# Antibody Fv mutants against an Arthrobacter YdhG-like protein

The target is a YdhG-like domain-containing protein from Arthrobacter.

Target sequence: MADTIDEYIGALDEGLKEAAAKARRVIDAGLPEAESRMWHGHPVWFLDGEPVALLKAYSKYVTFGLWKGQQIKDPSGKLEAGSRRMASVKLASEQYVDEQLFADWLRQARELEQES

Starting Fv, numbered sequentially along each chain: VH: DVQLQESGPSLVKPSQTLSLTCSVTGDSVTNGKWSWIRKFPGNRLEYMGYVNYEGDTYYNPSLKSRISITRDTSKNQYYLDLNSVTTEDTATYYCANGGGGYWGQGTLVTVSA VL: DIVLTQSPATLSVTPGNSVSLSCRASQSVKLALHWYQQKSHESPRLLIKAATTLLSGIPSRFSGSGSGTDFTLSINSVETEDFGMYFCQQSFRQPKTFGGGTKLEIK

The two are predicted to dock like this:
Amino acid sequence: MADTIDEYIGALDEGLKEAAAKARRVIDAGLPEAESRMWHGHPVWFLDGEPVALLKAYSKYVTFGLWKGQQIKDPSGKLEAGSRRMASVKLASEQYVDEQLFADWLRQARELEQES
Amino acid sequence: DVQLQESGPSLVKPSQTLSLTCSVTGDSVTNGKWSWIRKFPGNRLEYMGYVNYEGDTYYNPSLKSRISITRDTSKNQYYLDLNSVTTEDTATYYCANGGGGYWGQGTLVTVSA
Amino acid sequence: DIVLTQSPATLSVTPGNSVSLSCRASQSVKLALHWYQQKSHESPRLLIKAATTLLSGIPSRFSGSGSGTDFTLSINSVETEDFGMYFCQQSFRQPKTFGGGTKLEIK
């Protein structure tokens, strides 16, 4: 298994690799104080010890997930509700990485953690 | 407006369990994170741990499983239990929200025979 | 554990002058560095979060700078109510840790 986020992304098929790399850059910029590391076999970003964001690759897409995603205002409707408070979006290629939309989601996620 | 208030004994004997309560008003203990911090004589601060919005806990490894943090959502309180105390546990104990914007006034606990 | 080293341990200043307090981390904490003030018989008071963000209600004479391992809290034109202890605290990696503090006292 990959020991670093770079190794994880580098091992992906080319189209998914580009999507994950672009998403990683957007997440890093949106959570500038976050610790990022491999956790449960995929990249996770932590704020103050709590998981906030993840990337997880599958055969045909990379999931970008937010632990409190259901609390994020998303007029686009692209965040899909998951279990508990989570929501996510599937990235089949780098064109699915909407930098401005994702930056806004990450801003809200960061504020939710700062308010607690 | 969020307010936190510590309560509990000011004197505990060695080997006993130190038990403190934090009463929260103006917010629910089911929101965010709720922490315990202590300040030793000599101005050294130690972050002890927290309970989060799902009831999950984090404990500083320095406390070697002596610590337990719990909550009672119906009373809007959370608690610190520190087992097997020694005189080195003498400190002012604070409860605080996870972001550190709201703190209780602190309660001095002395561990002495 | 990430060790935060604050310097100087004590800083004597005449009101009206400006000061800078240093916090150095043993490894990078990126922007996850926060500054607290604690006056005698009071609880810690958060002044600055995430290295540079001043909390609501904190006077603008306080400012923070730095990232990674080197951080500074600046107080422009110190006032008499500013005397007390100042602590930095990192939240990048568990366990959260505090610096040893700087005592700001009247000269």

All structures and binding effects described here are computed, and however reasonable they look, none has been measured.

## CDR-H1 and CDR-H2

The first mutant is VH Thr30Asp + VH Tyr50His. In the starting design, which serves as the initial reference, Thr30 grazes the target's Arg85, while Tyr50 lies against the target's Glu50 and hydrogen-bonds to it. Predicted affinity is essentially unchanged, and neither swap is kept. Asp30 forms no salt bridge with Arg85, and His50 only brushes Glu50, suggesting that the tyrosine's hydrogen bond is dispensable.

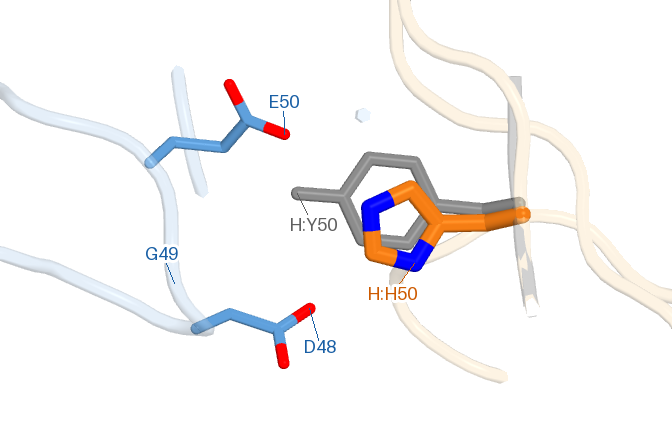
VH Tyr50His beside target Asp48, Gly49 and Glu50, with the old side chain in gray, the new one in orange and target residues in blue. Throughout, dashed lines are the polar contacts of just the one model drawn; the discussion ignores those that don't recur across predictions.

VH Lys33Arg changes a lysine that rests against target Glu50 and holds target Asp48 through a salt bridge and a hydrogen bond to its backbone. The mutant comes out level in the prediction, so the reference stands. Arginine keeps the salt bridge and reaches further, pairing with target Glu113 and hydrogen-bonding to target Ser116. Losing the bond to the Asp48 backbone may offset these gains.

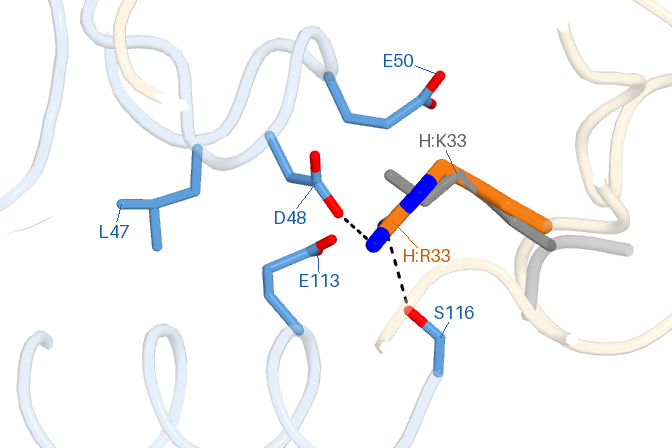
VH Lys33Arg with target Leu47, Asp48, Glu50, Glu113 and Ser116.

VH Gly32Tyr adds a ring where glycine makes only glancing contact with Ser116, the end of the target chain. This swap is computed to be favorable, and the mutant becomes the reference. Tyr32 settles against Ser116, and VH Asn97 gains a hydrogen bond to that residue's backbone as VH Gly99 loses one. The ring probably gives the chain end a surface to rest on.

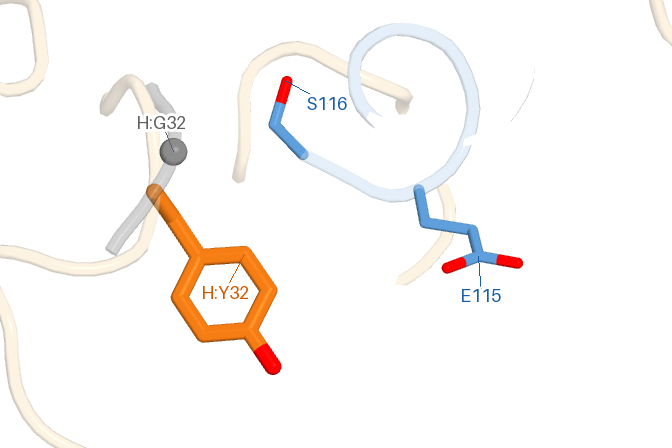
VH Gly32Tyr with target Glu115 and Ser116.

## CDR-L1 and the VH contacts with the acidic loop

In VH Lys33Arg + VL Lys30Ile, the VH lysine starts out bound to target Asp48, and the VL lysine hydrogen-bonds to the backbone of target Ala34. The pair comes out behind in the prediction and is dropped. Arg33 again bridges Asp48 and Glu113, but Ile30 merely skims target Pro32 and Ala34. Since the arginine alone was neutral earlier, the likelier cost is the lost VL hydrogen bond, which an isoleucine side chain cannot supply.

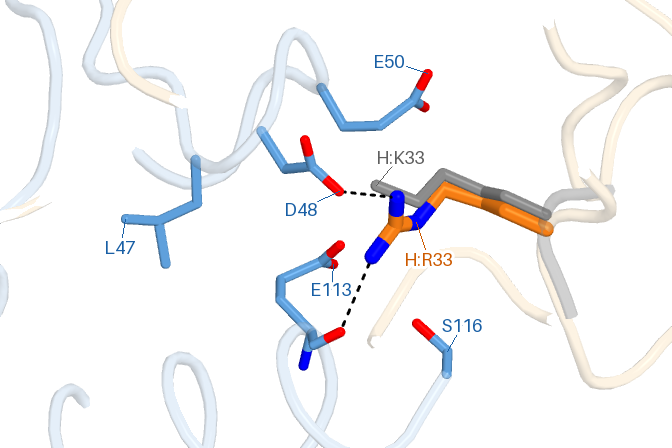
VH Lys33Arg with target Leu47, Asp48, Glu50, Glu113 and Ser116.

VH Thr30Asp + VL Leu31Phe alters the threonine at the edge of target Arg85 and a leucine nestled against target Pro32 and Glu33. Predicted affinity is much lower, and the reference is retained. Asp30 has no lasting contact with the target. Phe31 keeps both neighbors and adds a backbone hydrogen bond to Pro32, yet VL Ser91 loses touch with target Asp48. The bulkier ring may shift how VL sits.

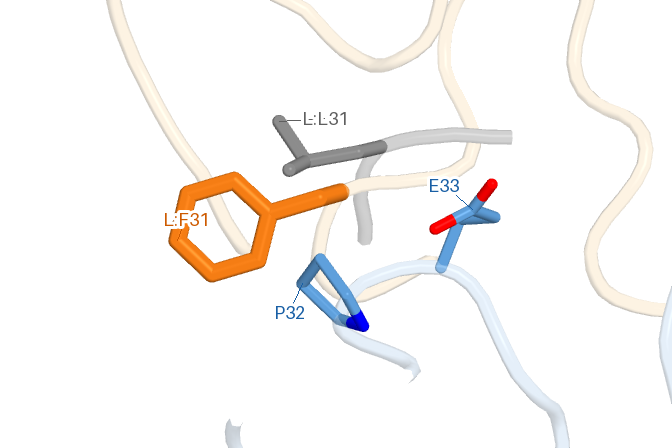
VL Leu31Phe with target Pro32 and Glu33.

The same leucine changes in VH Tyr50Phe + VL Leu31Phe, along with a tyrosine that here hydrogen-bonds to target Glu50 and the backbone of target Gly49. The combination is computed to be unfavorable and is set aside. Phe50, lacking the hydroxyl, loses those bonds, although VH Lys33 gains a salt bridge to Glu50. Phe31 makes the same contacts as before. Its presence in both losing mutants suggests a poor fit, though it is never tested alone.

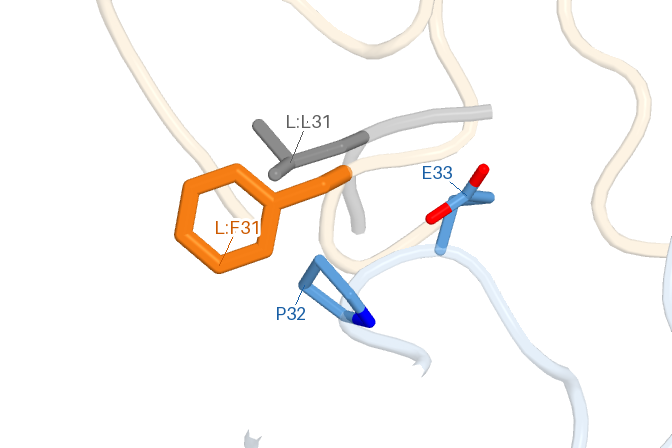
VL Leu31Phe beside target Pro32 and Glu33.

VH Lys33Arg + VL Leu55Ala combines the swap at the lysine bound to target Asp48 with one at a CDR-L2 leucine that has no stable target contact. This mutant comes out ahead in the prediction, and both swaps enter the reference. Arg33 forms salt bridges with Asp48 and Glu113 and hydrogen-bonds to Glu113 and Ser116, while VL Gln94 eases away from target Gly49. Ala55 remains out of contact. Arginine's broad, charged tip suits this acidic patch, but it gave no gain alone before Tyr32 was present, so the credit cannot be assigned to either swap.

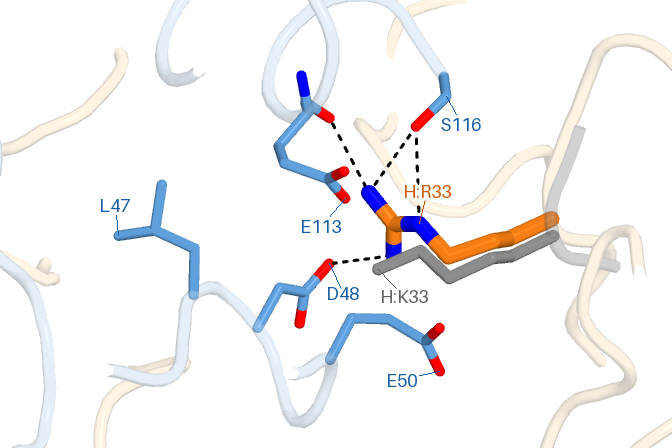
VH Lys33Arg among target Leu47, Asp48, Glu50, Glu113 and Ser116.

## Around the target's Asp48 to Glu50

VH Tyr50Gly + VL Thr53Ile removes the ring that lies against and hydrogen-bonds to target Glu50, and replaces a threonine that makes no persistent contact. Predicted affinity is higher, making this the new reference. Gly50 no longer reaches the target, and Ile53 lightly touches Arg110 and Gln114 on the target's terminal helix. Removing the ring may leave more room near Glu50, or isoleucine may add a little nonpolar contact, but the contacts do not clearly explain the gain.

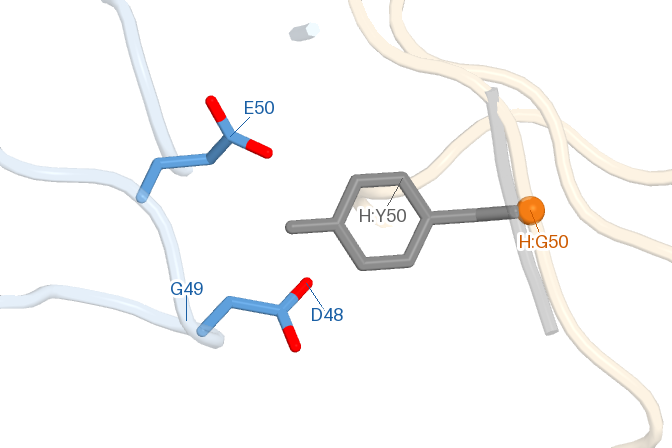
VH Tyr50Gly with target Asp48, Gly49 and Glu50.

VH Arg33Lys + VL Leu31Ala reverts the arginine spanning target Asp48, Glu113 and Ser116, and shortens the leucine against target Pro32 and Glu33. The prediction shows no clear difference, and the reference stays. Lys33 gives up Glu113 but forms salt bridges with both Asp48 and Glu50, and VH Tyr53 gains contact with Glu50. Ala31 still meets Pro32 and Glu33. Either positive side chain appears able to serve the acidic patch.

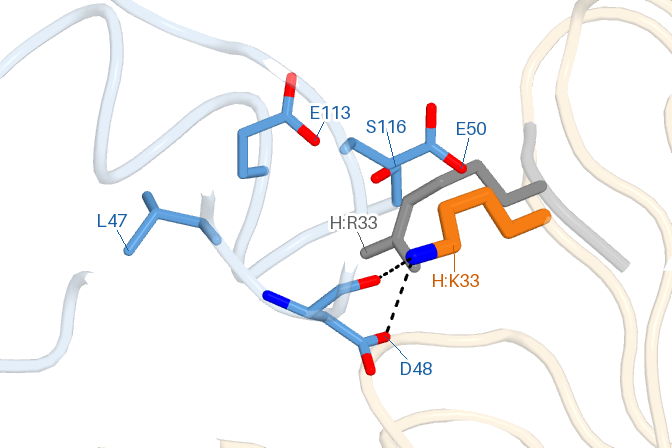
VH Arg33Lys with target Leu47, Asp48, Glu50, Glu113 and Ser116.

VL Leu31Ala + VL Gln94Gly trims the same leucine at target Pro32 and Glu33, together with a glutamine that now only brushes target Asp48 and Gly49. The mutant is computed to be neutral and is not carried forward. Ala31 again preserves the leucine's partners, while Gly94 falls out of contact. Neither full side chain seems to contribute much.

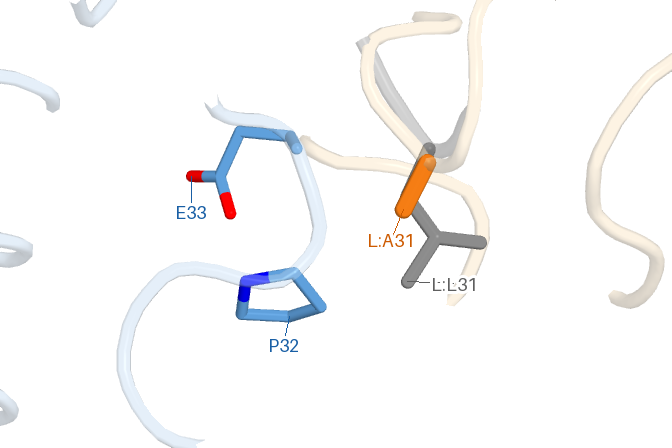
VL Leu31Ala with target Pro32 and Glu33.

## CDR-L3 and the target's terminal helix

VL Lys49Leu + VL Arg93Phe replaces a framework lysine lying against target Gln114 and an arginine that forms a salt bridge with target Glu35. It comes out far behind in the prediction, leaving the reference in place. Leu49 keeps the Gln114 contact, but Phe93 finds no partner, and VH Arg33 loses a hydrogen bond to target Ser116. The broken salt bridge is a likely cause, as is the removal of positive charge facing an acidic surface.

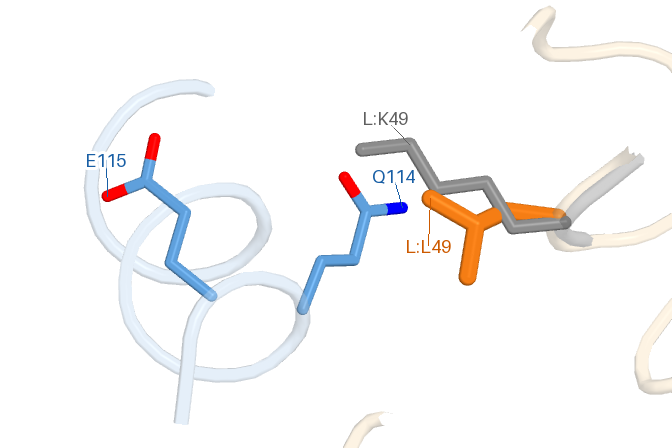
VL Lys49Leu with target Gln114 and Glu115.

In VH Gly99Ser + VL Arg93Gly, the original glycine sits at the fringe of target Gln114 and Ser116, and the arginine is again the partner of target Glu35. Predicted affinity is lower, so both swaps are discarded. Ser99 leans on Gln114 and hydrogen-bonds to its backbone, whereas Gly93 loses the target. With both a large and a small uncharged replacement faring poorly, the Glu35 salt bridge probably matters.

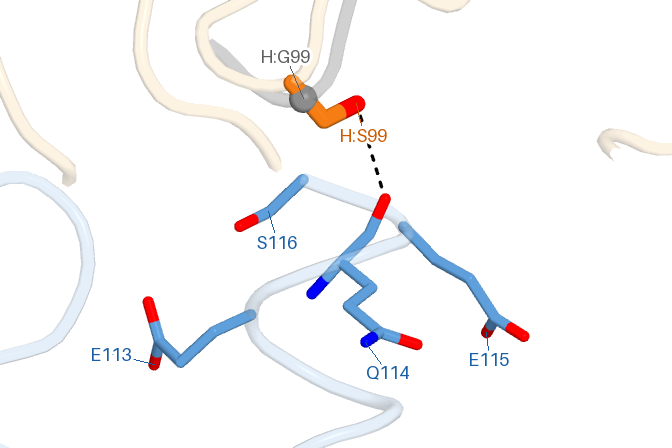
VH Gly99Ser with target Glu113, Gln114, Glu115 and Ser116.

## The VL surface facing the target's Pro32 and Glu33

VL Leu31Thr + VL Ala32Val changes adjacent residues that both lie against target Glu33, with the leucine also meeting target Pro32. The pair is computed to be strongly unfavorable and is not kept. No reliable bound arrangement emerges, so new contacts cannot be read. Both new side chains branch close to the backbone, which might crowd this surface or distort CDR-L1.

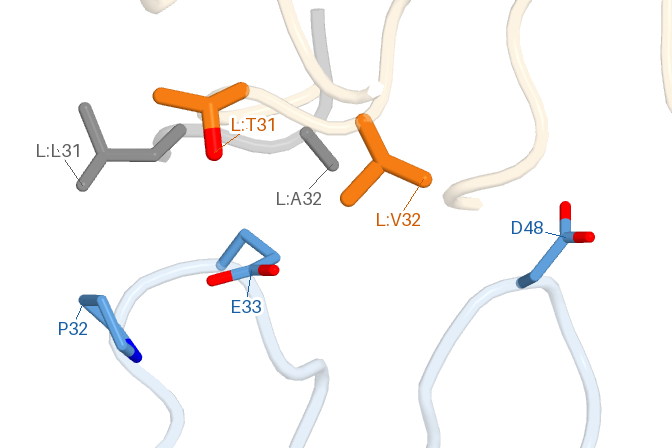
VL Leu31Thr + VL Ala32Val with target Pro32, Glu33 and Asp48.

VH Asn97Leu + VL Leu31Ile replaces the asparagine that hydrogen-bonds to the backbone of target Ser116, and reshapes the leucine at target Pro32 and Glu33. Predicted affinity is far lower, and the reference holds. Leu97 still touches Ser116 but cannot make the bond. VH Arg33 also loses its backbone bond to Ser116, and VL Lys49 parts from target Gln114. Ile31 keeps its neighbors, so a loosened hold on the target's chain end is the more visible explanation, though branching at VL 31 may contribute.

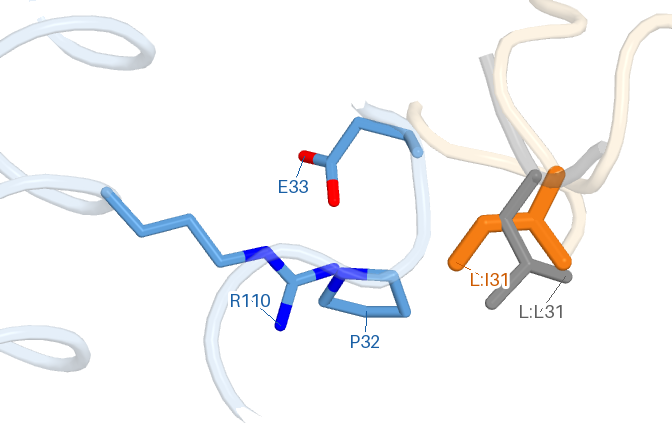
VL Leu31Ile with target Pro32, Glu33 and Arg110.

VL Ala50Trp + VL Lys96Arg enlarges an alanine lightly touching target Glu33, Arg110 and Gln114, and a lysine that forms a salt bridge with target Asp48. The mutant comes out well behind in the prediction and is dropped. Its placement on the target is too uncertain to interpret. Tryptophan may be too large for the space, although the arginine could also be responsible.

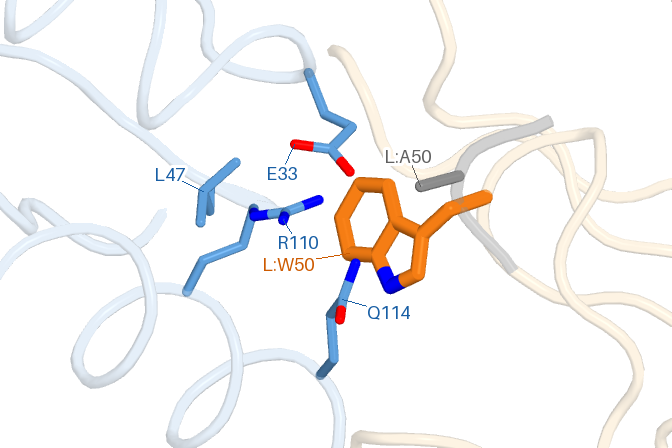
VL Ala50Trp with target Glu33, Leu47, Arg110 and Gln114.

## The resulting interface

The best design carries VH Gly32Tyr + VH Lys33Arg + VH Tyr50Gly + VL Thr53Ile + VL Leu55Ala. It comes out far ahead of the starting design in the prediction, with a confidently modelled interface.

Final Fv: VH: DVQLQESGPSLVKPSQTLSLTCSVTGDSVTNYRWSWIRKFPGNRLEYMGGVNYEGDTYYNPSLKSRISITRDTSKNQYYLDLNSVTTEDTATYYCANGGGGYWGQGTLVTVSA VL: DIVLTQSPATLSVTPGNSVSLSCRASQSVKLALHWYQQKSHESPRLLIKAATILASGIPSRFSGSGSGTDFTLSINSVETEDFGMYFCQQSFRQPKTFGGGTKLEIK

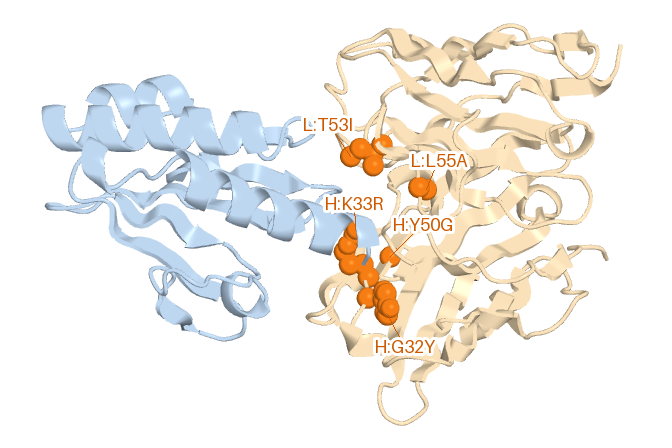
The whole final complex, with the target in pale blue, the Fv in pale orange and side chains that differ from the start as orange spheres.

The predictions favor positive side chains facing the target's acidic residues: arginine or lysine at VH 33 and lysine at VL 96 for Asp48, and arginine at VL 93 for Glu35. At the target's Ser116, they favor a tyrosine at VH 32, the only swap to give a gain alone, with hydrogen bonds from VH Asn97 and the backbone of VH Gly98. The modelled interface also uses VH Asn52 at target Glu50, VH Tyr53 at target Lys68 and Glu113, and VH Glu54 at target Arg85, though none of these was varied. VH 50 needs no ring.

Along the target's Pro32 to Ala34, the predictions favor a hydrogen-bond donor such as lysine at VL 30, leucine or alanine at VL 31, and alanine at VL 32. They argue against aromatic or beta-branched residues at VL 31, added bulk at VL 32 or VL 50, and loss of the polar side chains at VL 93 and VH 97. Each of these cautions is an inference from paired swaps.